Interviewer: The target is 50S ribosomal protein L33 from the Parcubacteria group: MKISELPTGQCSVILAFTNGEKRRVSGKITEKRGIKYLIARQSPKKSFGPGTQVLWNRNETKKGGTK

The starting minibinder is: SKKELQRRFFNLMNILSKSQRRKLRRTLEKHGGDMMKASDVVYDIKTKSKSKIRREAADELLNIFKEQSEDMIENLLKKFFASQ

Backbone model:
């Protein structure tokens, strides 16, 4: 799955890179000129392009909701 | 095929004007390699350049940006500008 396949809006994802690294990113899927980017909420603010691999998208259910 | 991708990428970059390449480099430096900002620069070339061959080269660069992983694109850009 790639960033281009995610719906616009807030998300939390784990990105995978070709060197084997994984990075957890929270932010917003934004569409500009028909192209989707993930704009990271945290510093440094960085966008990730539509071809970036996603291992996990948002939908980790917060069933515990204990807080 | 990584060699072919790099060769094609460098050819496309060299079709751009010196000022267009400089603007892209400065944008990447200013914004920490932000792909949305880099794509904005290339999109402006695709839509506003008076040169048809440069507009076509920019379009192909955008296709590469859409298809390839972020770290691959960053590596290609770094290699290209290091070779200038």
């Amino acid at each position: 799955m790639k960033i281009s396949e995610l719906p616009t809006g807030q998300c939390s994802v784990i990105l995978a890179f070709t060197n084997g690294e994984k990075r957890r990113v929270s932010g917003k899927i934004t569409e500009k000129r028909g192209i989707k980017y993930l704009i990271a909420r945290q510093s440094p603010k960085k966008s990730f392009g539509p071809g970036t691999q996603v291992l996990w998208n948002r939908n980790e259910t917060k069933k515990g909701g204990t807080k | 095929s990584k060699k072919e991708l790099q060769r094609r990428f460098f050819n496309l970059m060299n079709i751009l004007s010196k000022s267009q390449r400089r603007k892209l480099r400065r944008t990447l430096e200013k914004h920490g390699g932000d792909m949305m900002k880099a794509s904005d620069v290339v999109y402006d070339i695709k839509t506003k350049s008076k040169s048809k061959i440069r507009r076509e080269a920019a379009d192909e660069l955008l296709n590469i940006f859409k298809e390839q992983s972020e770290d691959m694109i960053e590596n290609l850009l770094k290699k290209f500008f290091a070779s200038q």

All structures and binding changes here are predictions, not measurements.

The first step edits the binder with Y43→E, K66→E and E74→T. What happens?

Designer: Predicted binding is weaker. Originally, Y43 rests against the target's R33, K66 against its I35 and P50, and E74 forms a salt bridge with its K46. The variant has no reliable bound structure, and no single edit can be blamed. The starting design remains the baseline.

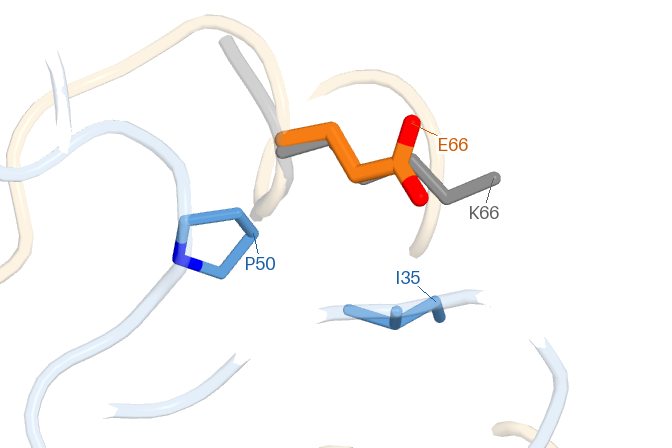
K66→E, overlaid on the earlier pose near target I35 and P50, with the old side chain gray, the new one orange and target residues blue. Throughout, dashed lines are the polar contacts of just the one model drawn; some don't hold up in repeat predictions, and the text doesn't count them.

Interviewer: What about D34→T?

Designer: It is predicted to bind worse. D34, in a binder loop, hydrogen-bonds to the backbone and side chain of target S47. With threonine the placement becomes uncertain; perhaps branching so near the backbone suits this loop poorly.

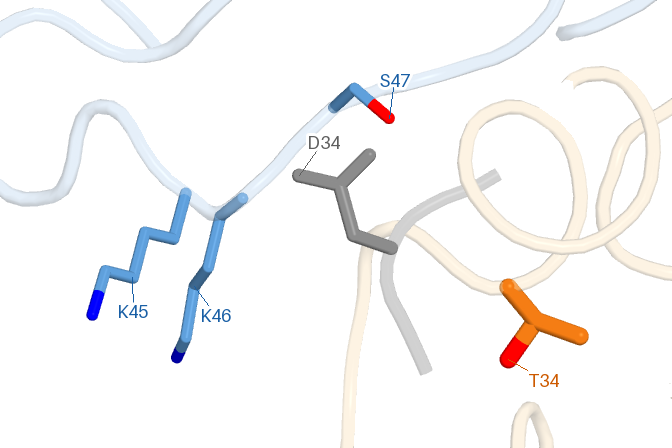
D34→T beside target K45, K46 and S47.

Interviewer: And D34→S with A38→L and I53→K?

Designer: Computed binding goes up, and all three edits enter the baseline. S34 keeps a hydrogen bond to target S47, while binder G33 and M35 gain backbone bonds to that strand residue, and M35 meets target F48. Neither L38 nor K53 steadily touches the target, but the credit cannot be divided.

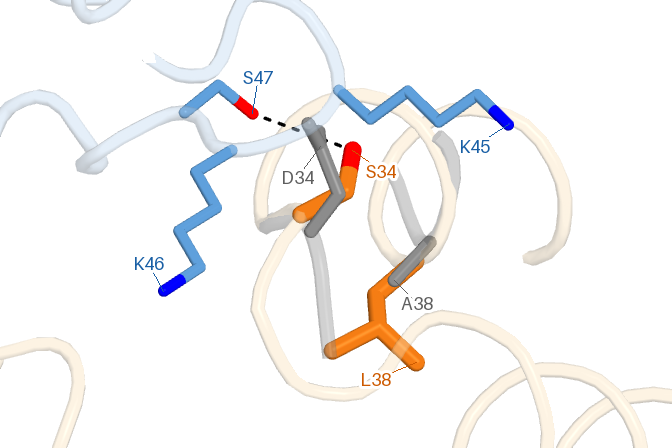
D34→S and A38→L, with target K45, K46 and S47.

Interviewer: How does D71→H fare?

Designer: It underperforms badly in silico. D71, in the fifth helix, lies against target F17 and hydrogen-bonds to T18 and the N19 backbone. Histidine yields no dependable pose, plausibly because its ring cannot replace a compact carboxylate as a hydrogen-bond acceptor.

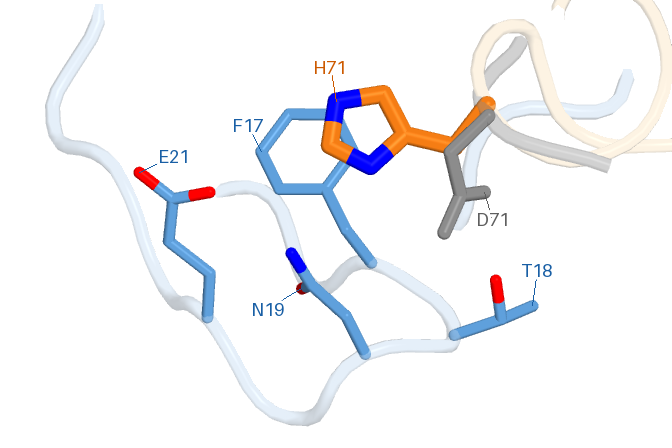
D71→H near target F17, T18, N19 and E21.

Interviewer: What does Y43→W do?

Designer: Predicted binding is about the same, so tyrosine stays. Either ring reaches from the third helix to target R33, and the larger one brings no evident benefit.

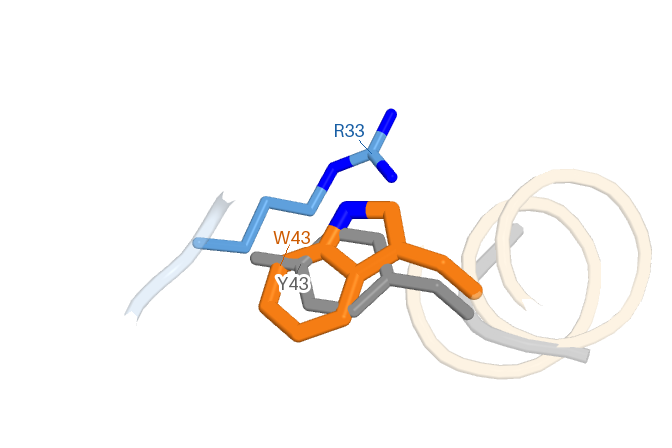
Y43→W beside target R33.

Interviewer: And E70→I?

Designer: It is predicted to bind far better and becomes the baseline. Both side chains contact target F48 from the fifth helix, but isoleucine presumably offers that ring a nonpolar partner without the cost of burying a charge. Binder L62 also gains contact with target I35, while E67 loses its backbone bond to target K2.

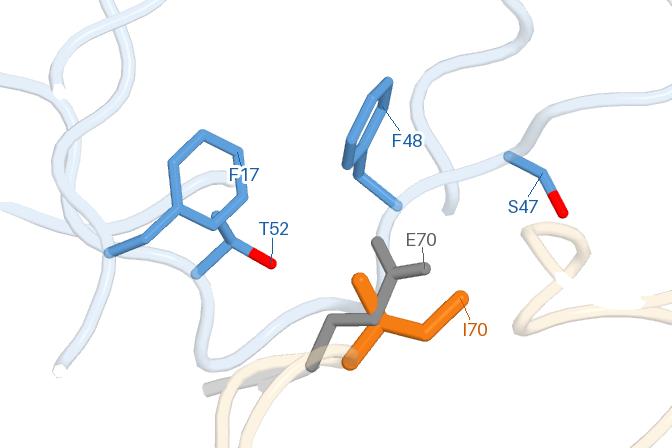
E70→I among target F17, S47, F48 and T52.

Interviewer: What comes of S34→G, D44→Y and E67→R together?

Designer: Computed binding drops sharply. Glycine loses serine's hydrogen bond to target S47, and tyrosine loses aspartate's salt bridge to target R33. Binder G33 also loses its backbone bond, while position 67 only grazes the target either way. Any of those losses could matter.

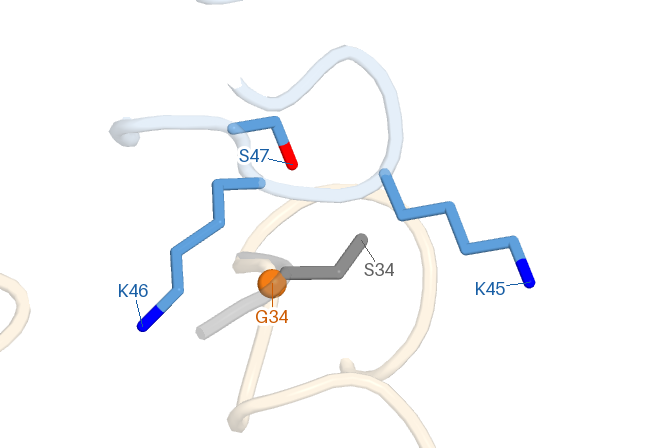
S34→G beside target K45, K46 and S47.

Interviewer: How about D40→Y?

Designer: Predicted binding is much weaker. D40, in the third helix, forms salt bridges with target K32 and R33. Tyrosine puts a bulky neutral ring in place of that complementary charge, which may be why no convincing complex emerges.

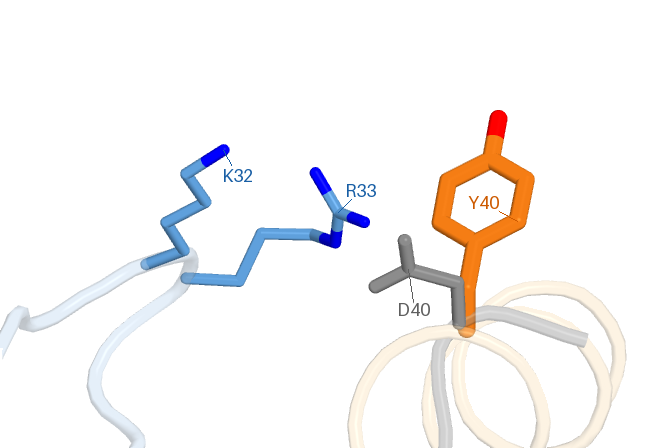
D40→Y near target K32 and R33.

Interviewer: What happens with S69→D?

Designer: It outperforms the baseline in silico and is carried forward. Serine in this loop only brushes the target, whereas aspartate nestles against its F17 and T52 and hydrogen-bonds to the backbone and side chain of T18. Binder D71 gives up its T18 bonds and engages target N19 more fully, and binder I70 reaches F17. The two aspartates appear to share out the target's loop.

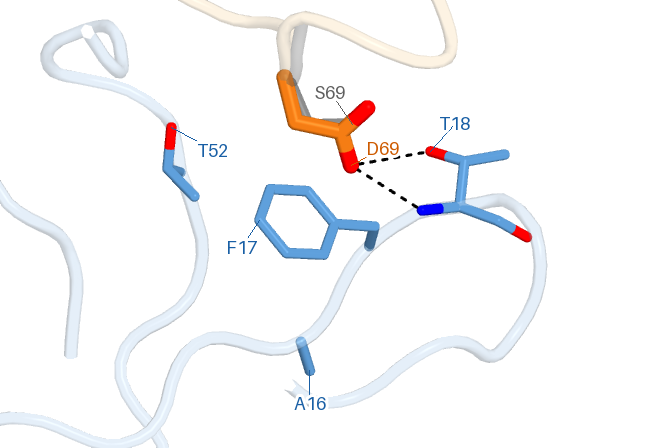
S69→D among target A16, F17, T18 and T52.

Interviewer: And the step combining M36→F, Y43→D and E67→K?

Designer: That variant is predicted to bind far worse. In the baseline, M36 fits against target K32, Y37 and I39, Y43 covers target R33, and E67 is peripheral. Crowding at 36 or losing the ring at 43 could be responsible, but there is no trustworthy pose, and the edits are not separated.

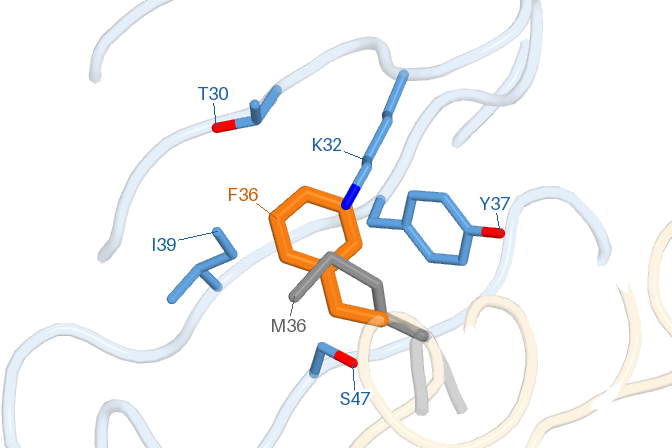
M36→F among target K32, Y37, I39 and S47.

Interviewer: What does D69→H do?

Designer: Computed binding falls steeply. Histidine touches target F17, T18 and F48 but makes none of aspartate's hydrogen bonds to T18, and binder D71 loses its bonds to target N19. Contact alone seems insufficient here.

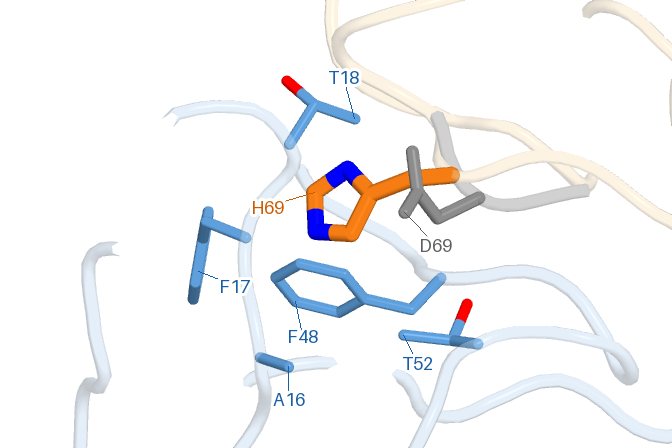
D69→H near target F17, T18, F48 and T52.

Interviewer: What about M13→L, I70→H and M72→E?

Designer: Together they underperform by a wide margin in silico. H70 keeps target F48 and bonds to the S47 backbone, but leaves F17. E72 scarcely reaches target T18, where methionine rested, and position 13 makes no steady contact either way. This step alone cannot apportion the loss.

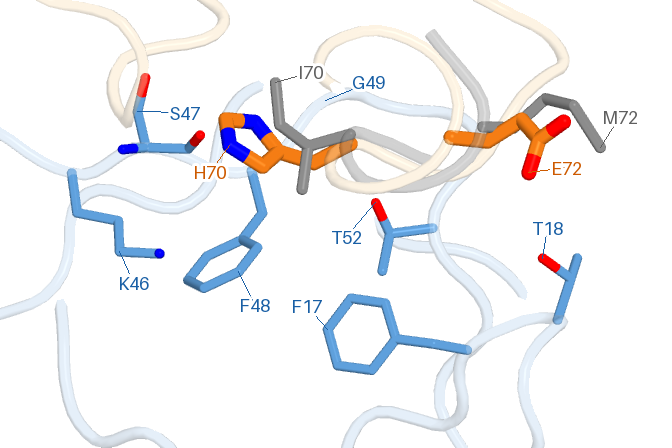
I70→H and M72→E, with target F17, T18, S47 and F48.

Interviewer: And I70→H by itself?

Designer: Predicted binding is again much weaker, so this edit suffices for a large loss. Histidine once more trades contact with target F17 for a hydrogen bond to the S47 backbone. Taken with the earlier glutamate, this suggests that the aromatic patch prefers a nonpolar side chain.

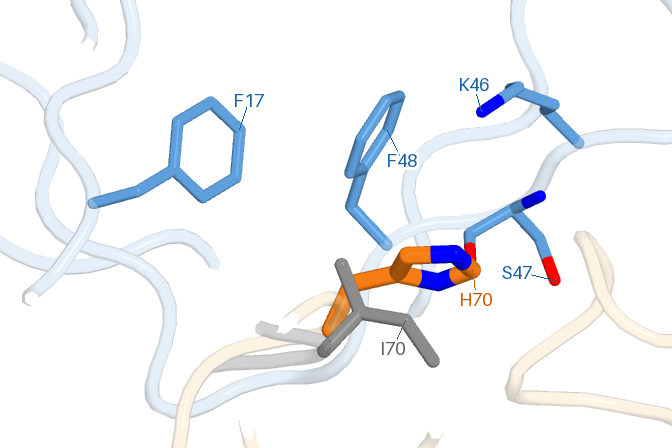
I70→H near target F17, K46, S47 and F48.

Interviewer: How does D40→E fare?

Designer: Computed binding hardly moves, and the baseline keeps aspartate. Glutamate preserves the salt bridges to target K32 and R33, although binder D44 loses its own to R33. Charge seems to matter more than length at position 40.

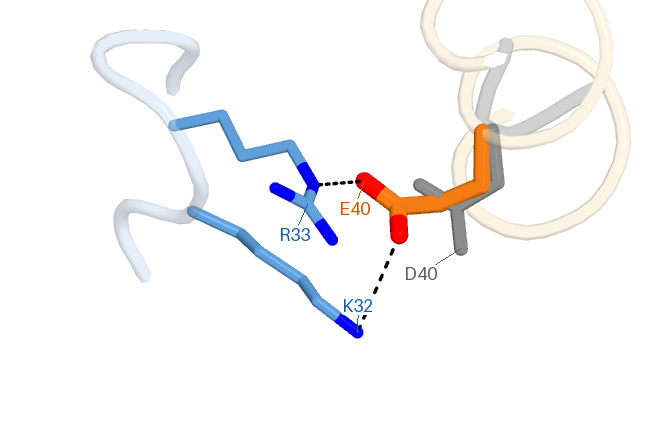
D40→E beside target K32 and R33.

Interviewer: And Y43→F?

Designer: It performs about equally in silico and is not adopted. Phenylalanine lies against target R33 as tyrosine does, so the hydroxyl looks dispensable. Aromatic rings generally pair well with arginine's flat, positively charged end.

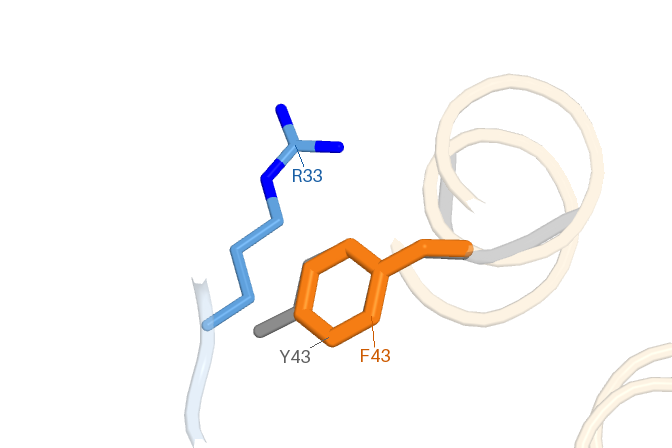
Y43→F beside target R33.

Interviewer: What comes of S34→M?

Designer: It is predicted to bind much worse. Methionine lacks the hydroxyl that bonds to target S47, and the binder can no longer be placed reliably. Since threonine has a hydroxyl yet also fared poorly, shape probably matters alongside polarity.

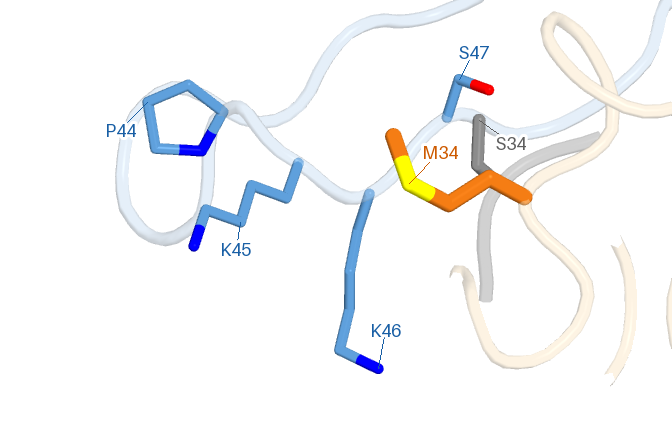
S34→M near target P44, K45, K46 and S47.

Interviewer: What happens with D69→G?

Designer: Computed binding goes down a long way. Glycine loses the bonds to target T18 and only skims T52. Binder D71 shifts back from target N19 to T18, and binder I70 loses target F17, suggesting that D69 also organizes its neighbors.

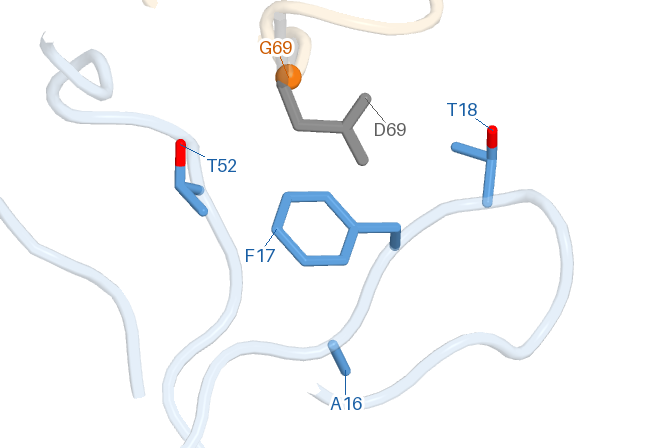
D69→G among target A16, F17, T18 and T52.

Interviewer: How about G33→M?

Designer: It strongly underperforms in silico. The backbone of G33 hydrogen-bonds to that of target S47, and methionine leaves the bound arrangement unresolved. The loop may need glycine's small size or its unusual backbone angles.

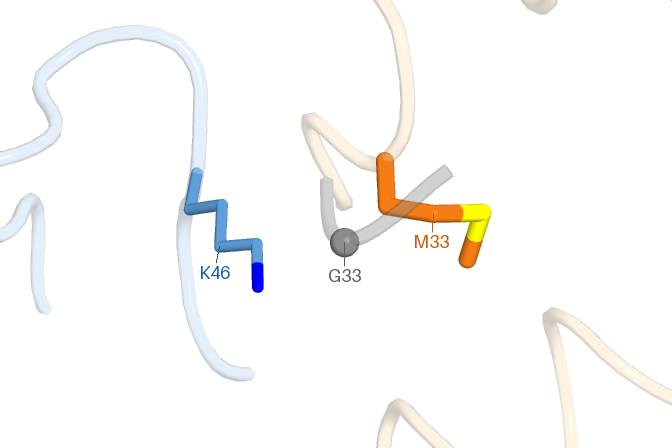
G33→M beside target K46.

Interviewer: And D69→N?

Designer: Predicted binding is far weaker. Asparagine still contacts target F17 and T52, but bonds to the A16 backbone instead of T18. Binder I70 loses F17, and D71 its bonds to target N19. The shape is nearly unchanged, so aspartate's charge or its pair of acceptor oxygens probably matters.

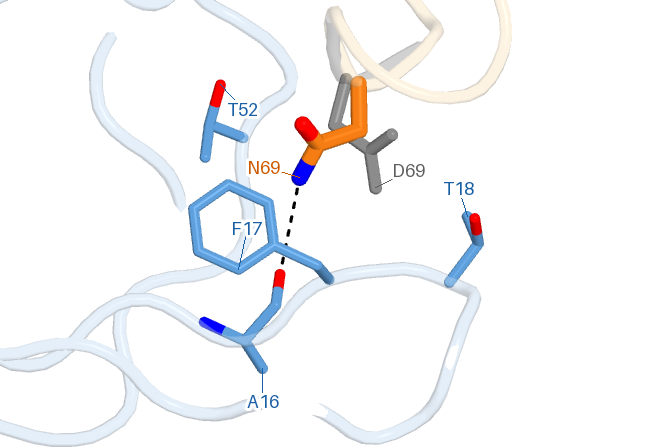
D69→N among target A16, F17, T18 and T52.

Interviewer: Which design is best overall?

Designer: The one carrying D34→S, A38→L, I53→K, S69→D and E70→I, which is predicted to bind far better than the start: SKKELQRRFFNLMNILSKSQRRKLRRTLEKHGGSMMKLSDVVYDIKTKSKSKKRREAADELLNIFKEQDIDMIENLLKKFFASQ

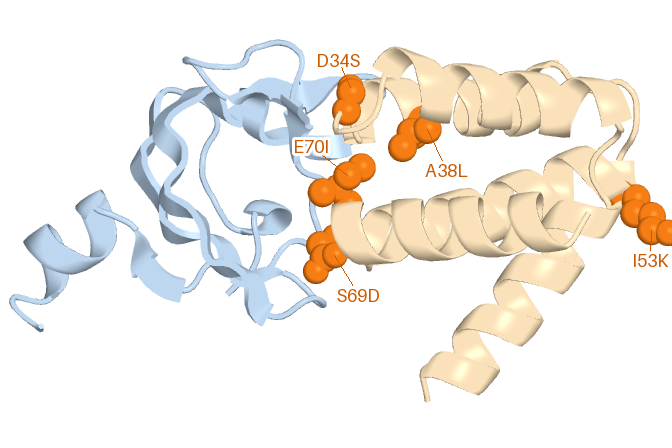
The final complex, with the target pale blue, the binder pale orange and side chains that differ from the start as orange spheres.

Interviewer: What does this target want from a binder?

Designer: The predictions favor a nonpolar side chain such as isoleucine at binder position 70, against target F17 and F48. Flanking it, they favor aspartates at 69 and 71, hydrogen-bonding to target T18 and N19. Histidine at any of these three positions is costly, as is glycine or asparagine at 69.

Beside target S47, they favor glycine at 33 and a small, polar residue such as serine at 34, with the binder's backbone pairing along the strand. Methionine at either position and threonine at 34 are disfavored.

Facing target K32 and R33, they favor an acid of either length at 40 over tyrosine, and accept phenylalanine, tyrosine or tryptophan at 43. The best design also keeps D44 paired with target R33, M35 and M36 against target Y37, and L62 and K66 against target I35, though no step isolates their contributions.